The target is thymidylate kinase from Verrucomicrobiales.

Target sequence: MSNDSKGKLIVIEGIDGTGKSTQARMLAEQLRSQGLQVKQSFEPTNGPWGSKLRASATSGRLSIEEELELFLKDRRQHVDELIQPTISSGGIVILDRYYFSTMAYQGARGIDPLEIRQANESFAPQPDLLLILDLPVDLALERVGVRDGQANEFEQRDSLQFCRDLFLSLQDEPFAKLVDASRDIDEVHRQIMENVTV

Starting binder sequence: MKKKKRSKELEKKIEERVKIVSKFLGLIEARFDAIVQEAVKKLRKKYGKKYNSEEIVKLFDFQDEFTKLLGILRYELFEKIEKEAEEEEQ

Co-folded model of the target and the binder:
């Protein structure tokens, strides 16, 4: 009856509109109700580098190279200060987006996703469980309320399709589990709980 | 001001001011999170424990957006702190 089990990193990925943050909260509530130590977090964080990424997103002032550098700095601090200490103490981290998001979104802009992965995995622990919340792009766009008549609508669709395909390509990883996010919220949560072993 | 990079004294001043702002923003976020939790509890009591209504999802969406806006505000305030501290130096 030892409770000195190692901590776990559970990552939730998917394009916008899949309900990642809602599902992360529901998972955290469920695991905490079982008496587990759970920390929820997200990337980019509200640390100095992640906050700069968010502030710059509306201004468009960063080159792709500057964005990648900031993602790496933000993630390294996140790993050092929250993720690794929590896991080492036997806790569970539930993480809304991780370096797979960087592979997907910066990959859609022409950066080689494998190079992104290699740079991140030099310091960032692989998750024990990657939950891929999957949703067709058109349904995802409906859920986020993309406005009709936007000139860049087709570019947004193509970019999101690239990201979806990148996330789906990860389903063959031994730590990855695919979740059908087209179902209602309680059904998606049930799928997630079927894959979580603590 | 024609001094070289930041002196140790200037950096310490900036760090102290940044810590105060960060603590204050953290308290605001905690209070907002508690308000959201109370609202969710009331809605779940109204609709039943297993029901996650569209209203509850929207509250979670607002909580997420508020958290991200606090991050942007933190960045803007840190920039202002650095600028003001540098202007205070001769």
């Amino acid at each position: 009856m030892s409770n000195d089990s190692k901590g776990k990193l559970i990552v939730i990925e998917g394009i916008d509109g899949t309900g990642k943050s809602t599902q992360a909260r529901m998972l955290a509530e469920q695991l905490r109700s079982q008496g587990l130590q759970v920390k929820q977090s997200f990337e980019p964080t509200n640390g100095p580098w992640g906050s700069k990424l968010r502030a710059s997103a509306t201004s468009g002032r960063l080159s792709i190279e500057e964005e990648l550098e900031l993602f790496l700095k933000d993630r390294r601090q996140h790993v050092d200060e929250l993720i690794q200490p929590t896991i080492s103490s036997g806790g569970i981290v539930i993480l809304d987006r991780y370096y797979f998001s960087t592979m997907a979104y910066q990959g859609a802009r022409g950066i080689d996703p494998l190079e992104i992965r290699q740079a991140n995995e030099s310091f960032a622990p692989q998750p024990d469980l990657l939950l891929i919340l999957d949703l067709p792009v058109d349904l995802a766009l409906e859920r986020v309320g993309v406005r009709d008549g936007q000139a860049n609508e087709f570019e947004q669709r193509d970019s999101l399709q690239f990201c979806r395909d990148l996330f789906l390509s990860l389903q063959d990883e031994p730590f990855a589990k695919l979740v059908d996010a087209s179902r209602d919220i309680d059904e998606v949560h049930r799928q997630i709980m079927e894959n979580v072993t603590v | 001001m024609k001094k070289k990079k930041r002196s140790k004294e200037l950096e310490k001043k900036i760090e102290e001011r940044v810590k105060i702002v960060s603590k204050f923003l953290g308290l605001i976020e905690a209070r907002f999170d508690a308000i959201v939790q109370e609202a969710v509890k009331k809605l779940r009591k109204k609709y039943g424990k297993k029901y996650n209504s569209e209203e509850i999802v929207k509250l979670f969406d607002f909580q997420d957006e508020f958290t991200k806006l606090l991050g942007i505000l933190r960045y803007e305030l840190f920039e202002k702190i650095e600028k003001e501290a540098e202007e205070e130096e001769q």

Every structure and binding effect here is a computer prediction, and none has been measured.

We begin with G71S, for which the model reports greatly impaired binding. The binder's Gly71, in its second helix, makes a backbone hydrogen bond to the target's Ser51. With serine there, the binder cannot be placed reliably. Glycine lets a helix lie very close to its partner, so perhaps even a small side chain is too much.

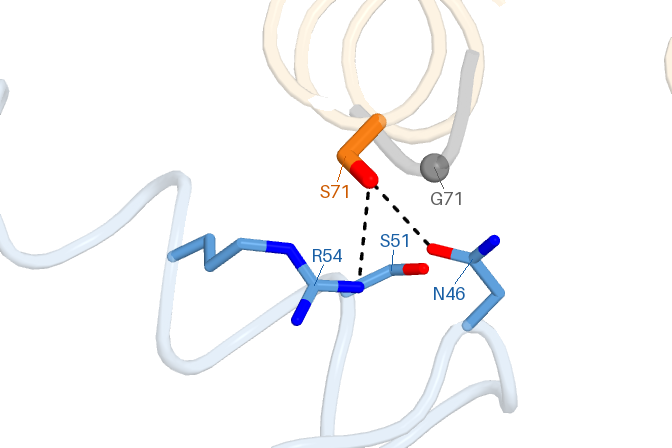
G71S beside the target's Asn46, Ser51 and Arg54, with the old side chain gray, the new one orange and target residues blue. Dashes in these pictures mark polar contacts in a single prediction; the text follows the consensus of the predictions, so the two can differ.

Once R44M, T67S and I72L are made in round two, the predicted interaction is undermined. In the first helix, Arg44 forms a salt bridge with the target's Glu29, which methionine cannot do. In the second, Thr67 rests against the target's Phe42 and Ile72 against its Arg54 and Ala55, and both mutations reshape that packing. The new placement is uncertain, and we cannot single out a cause.

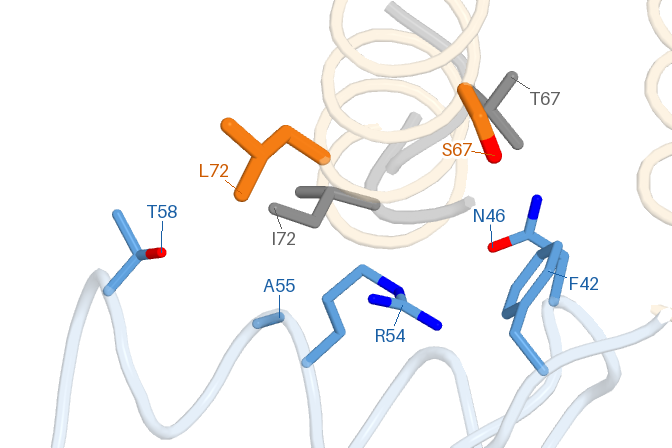
I72L and T67S with the target's Phe42, Asn46, Arg54 and Ala55.

Round three combines R44H, F60Y and G71L, which seem in the model to strongly disfavor complex formation relative to the running best, still the starting design. No dependable complex emerges. Histidine is a poor substitute in a salt bridge, and tyrosine adds a hydroxyl where Phe60 meets the target's Arg25. But if position 71 has no room for serine, leucine alone could explain this.

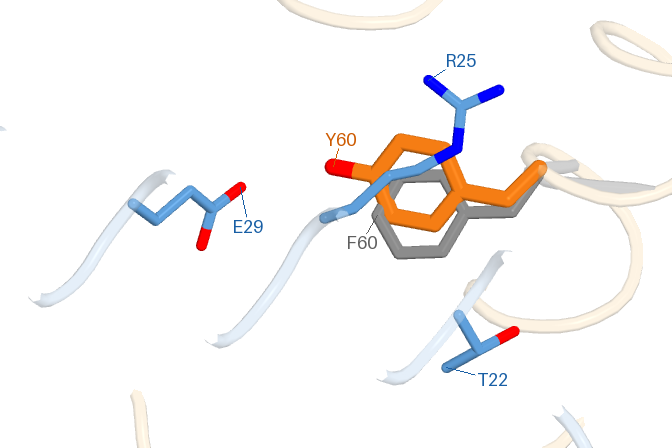
F60Y, overlaid on the earlier pose, near the target's Thr22, Arg25 and Glu29.

For Q63N, in round four, the model reports essentially unaltered binding. Gln63, on the second helix, hydrogen-bonds to the target's Arg25. The shorter asparagine simply leans against it, while the binder's Phe60 picks up the target's Thr22. That hydrogen bond looks dispensable, and we keep the starting design.

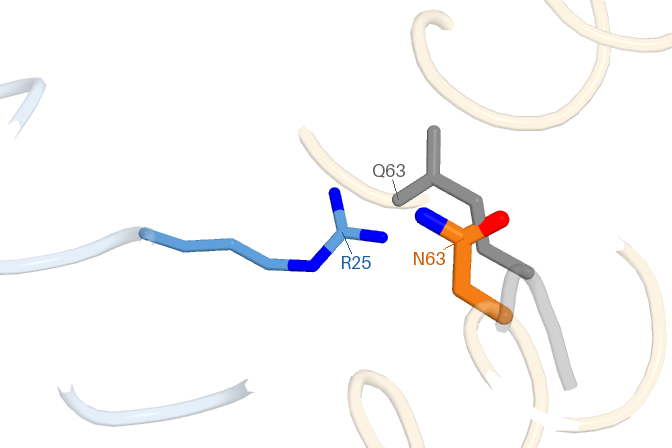
Q63N next to the target's Arg25.

Once Y51F, K68V and I72F are made in round five, the predicted interaction is weakened. The binder shifts, and loop position 51 loses its faint contact with the target's Asp186. Val68 gives up the lysine's packing against the target's Arg54, and Phe72 only grazes the Arg54 and Ala55 that isoleucine sat against. New contacts elsewhere apparently don't compensate.

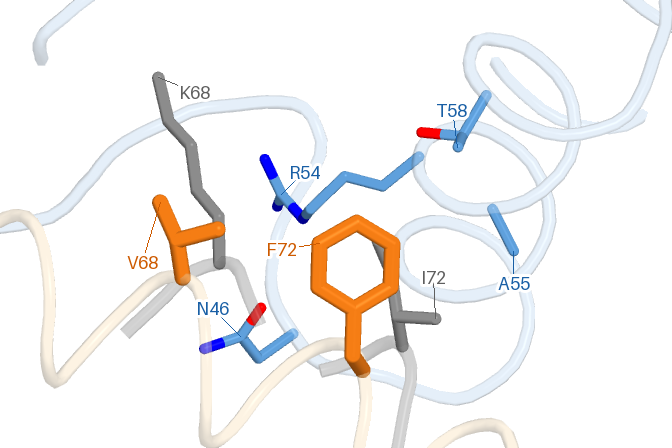
I72F and K68V near the target's Arg54 and Ala55.

Round six is N52I, which seems to leave predicted complex formation about where the running best has it. Asn52, in the loop between the helices, hydrogen-bonds to the target's Asp186. Isoleucine instead nestles against the target's Met26 and Ile185. This looks like an even trade of polar for hydrophobic contact, and it isn't carried forward.

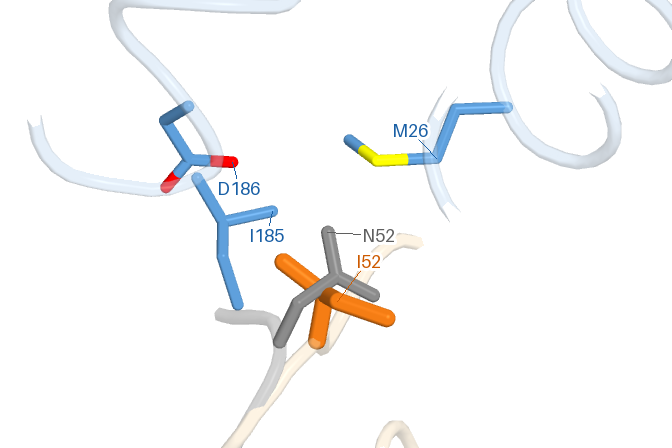
N52I among the target's Met26, Ile185 and Asp186.

Model output for round seven, G71Y with I72V, is severely impaired binding. We get no trustworthy placement. Valine shortens the side chain facing the target's Arg54 and Ala55, but crowding against its Ser51 is the likelier problem, since serine, leucine and tyrosine at binder position 71 all accompany a large loss.

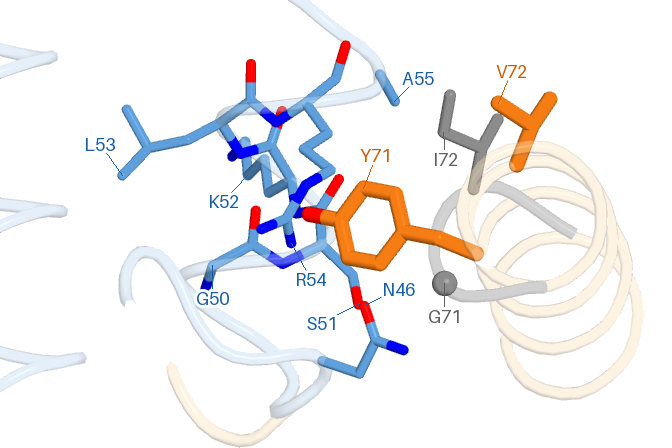
G71Y and I72V, overlaid on the earlier pose, by the target's Ser51, Arg54 and Ala55.

Once Y51K and N52G are made in round eight, the predicted interaction is strengthened. Tyr51 only brushed the target's Asp186. Lys51 hydrogen-bonds to the target's Gln30, and both new residues make backbone hydrogen bonds to Asp186, where Asn52 bonded before. Glycine's flexibility may help the loop settle, though we can't separate the two mutations. This becomes the running best.

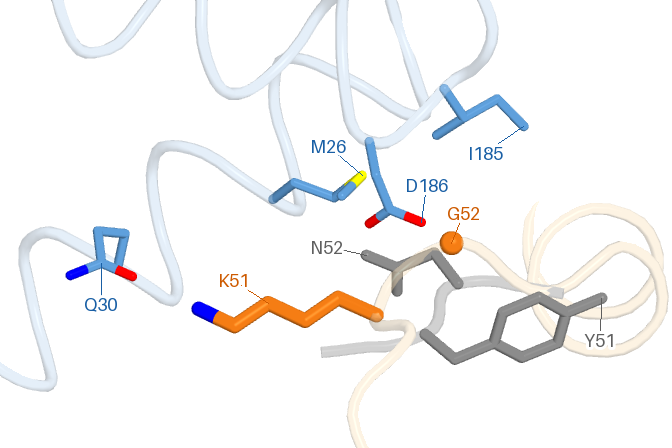
Y51K and N52G, with the old binder overlaid on the new pose, near the target's Gln30 and Asp186.

Relative to that running best, round nine's D64E and K68R seem to strongly disfavor the modelled complex. Asp64, on the second helix, hydrogen-bonds to the target's Ser21 and forms a salt bridge with its Arg25. The longer glutamate keeps the first, loses the second, and approaches the target's negatively charged Asp96. Arg68 hardly reaches the target's Arg54, and the loop's backbone bonds to Asp186 disappear. Conserving charge, it appears, isn't enough when reach changes.

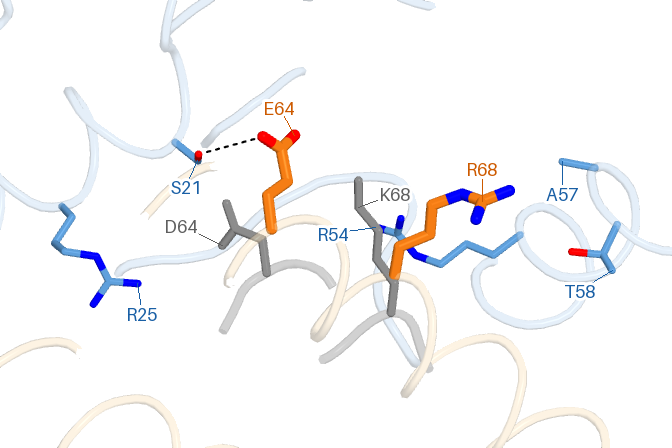
D64E and K68R with the target's Ser21, Arg25 and Arg54.

For round ten, Y47L, the model reports improved binding. Neither residue at this first-helix position has a lasting contact with the target. Elsewhere, the binder's Val57 gains packing against the target's Thr22, while its Lys68 sits near the like-charged Arg54 of the target. The contacts don't really explain the gain, which may be indirect. Leu47 joins the running best.

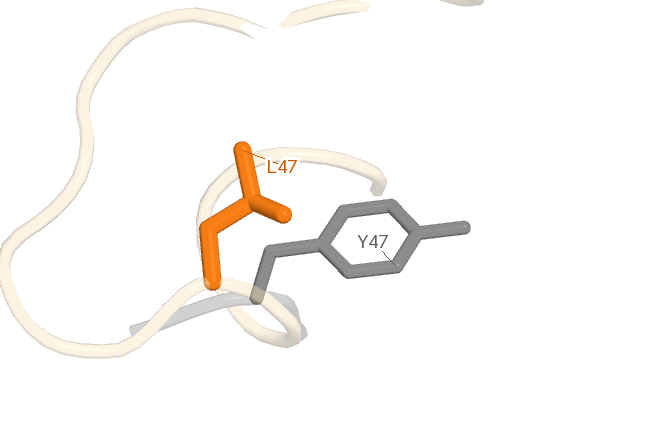
Y47L, with no target residue close enough to draw.

Once R44L and Y75R are made in round eleven, the predicted interaction is badly undermined, and the binder's position becomes uncertain. Leucine cannot form the salt bridge to the target's Glu29. Tyr75, on the second helix, lies against the target's Lys52 and Ala55, so arginine would replace an aromatic ring with a positive charge beside a lysine. Either could be costly.

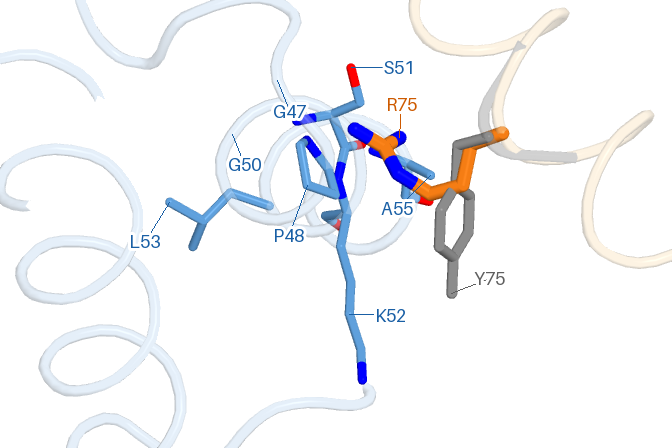
Y75R, overlaid on the earlier pose, near the target's Ser51, Lys52 and Ala55.

Round twelve brings G52K, E54I and V57R, which in the model seem to disfavor complex formation sharply relative to the running best. Gly52 bonds to the target's Asp186, Glu54 skims its Ile185, and Val57 fits against its Thr22 and Ile185. The variant has no reliable placement. Position 52 has already accommodated asparagine and isoleucine, so a long, charged arginine in valine's place is a plausible, but unisolated, cause.

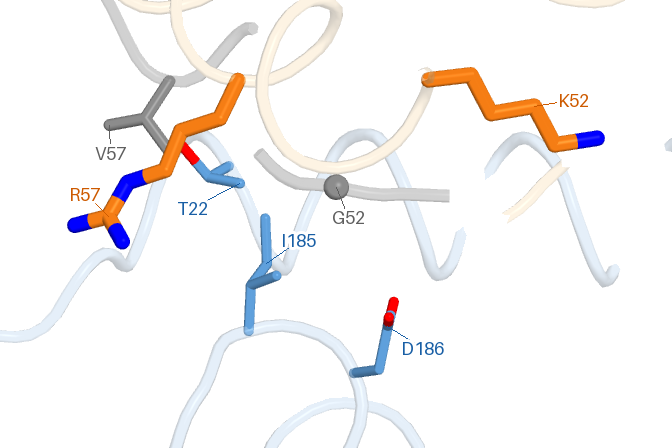
V57R and G52K near the target's Thr22, Ile185 and Asp186.

Model output for round thirteen, S22D, Q63E and R74S, is improved binding. Ser22, on the first helix, had no stable contact. Asp22 lies against the target's Pro48 and hydrogen-bonds to its Gln77, despite the negative Glu81 nearby. Glu63 turns a hydrogen bond with the target's Arg25 into a salt bridge, and Ser74, like the arginine before it, makes only glancing contact.

The binder also shifts. Its Val57 lets go, while its Val18 meets the target's Pro48 and its own Glu29 engages the target's Phe42 and Asn46. Recruiting more of the first helix may be the benefit. All three mutations enter the running best.

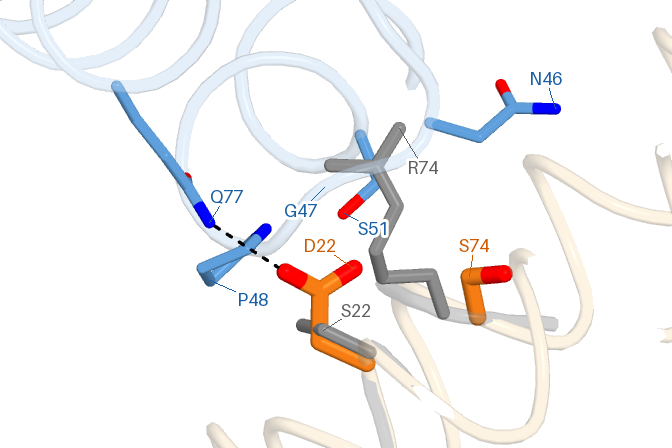
S22D and R74S, with the old binder overlaid on the new pose, near the target's Asn46, Pro48 and Gln77.

Once E29Q and E63Q are made in round fourteen, the predicted interaction is preserved much as in the running best. The binder's Gln29 loses the target's Phe42 and scarcely contacts its Asn46, while Gln63 still packs against the target's Arg25, with a hydrogen bond replacing the salt bridge. Neither charge seems essential, so Glu63 probably doesn't explain the previous gain by itself. The running best stands.

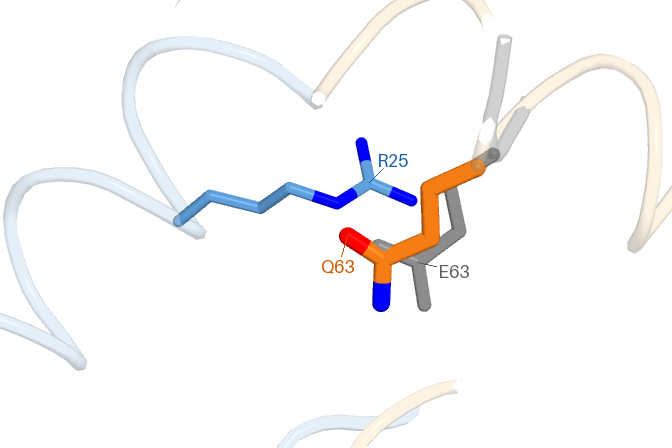
E63Q next to the target's Arg25.

Relative to the running best, round fifteen's E29A, R44E and S74E seem to strongly disfavor the predicted complex. Ala29 no longer reaches the target's Phe42 or Asn46, and Glu74 just skims Asn46. Glu44 loses the salt bridge to the target's Glu29, which it would now tend to repel. The binder moves, losing Val18's packing and Asp22's hydrogen bond. Since round fourteen tolerates weaker contact at binder position 29, the charge reversal is a reasonable suspect.

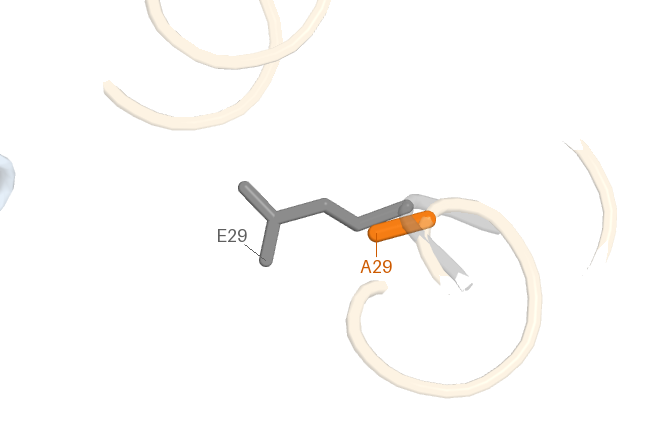
E29A, with the old binder overlaid on the new pose and no target residue close enough to draw.

The best design overall is therefore that of round thirteen, carrying S22D, Y47L, Y51K, N52G, Q63E and R74S. It is predicted to bind far better than the start, through a confidently modelled interface.

Final binder sequence: MKKKKRSKELEKKIEERVKIVDKFLGLIEARFDAIVQEAVKKLRKKLGKKKGSEEIVKLFDFEDEFTKLLGILSYELFEKIEKEAEEEEQ

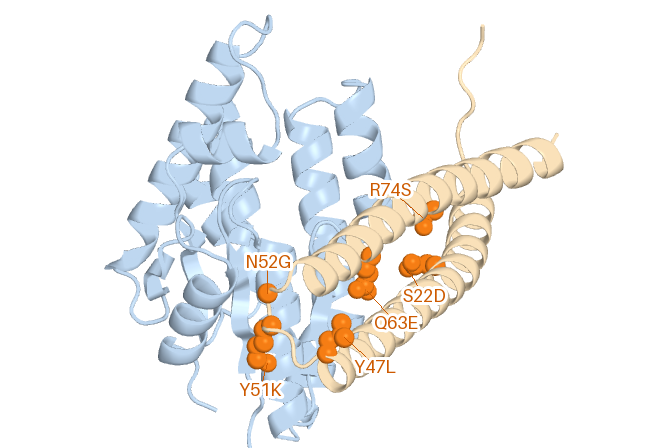
The whole final complex, with the target pale blue, the binder pale orange and side chains that differ from the start as orange spheres.

So what does this target want? Along the binder's second helix, the predictions favor Phe60 against the target's Thr22, Arg25 and Met26, and a short acid, Asp64, at its Ser21 and Arg25. They favor Thr67 against its Phe42, glycine at 71, and aromatic Tyr75 and Phe78 over the stretch from its Gly47 to Ala55. Binder position 63 accepts glutamate, glutamine or asparagine.

On the first helix, they favor Val18 and Asp22 at the target's Pro48, Arg44 opposite its Glu29, and leucine at 47, away from the interface. In the loop, they favor Lys51 and Gly52 bonding to the target's Gln30 and Asp186.

They argue against adding a side chain at binder position 71 and, less certainly because those mutations came in groups, against replacing Arg44 or Ile72, lengthening Asp64, or putting arginine at 57 or 75.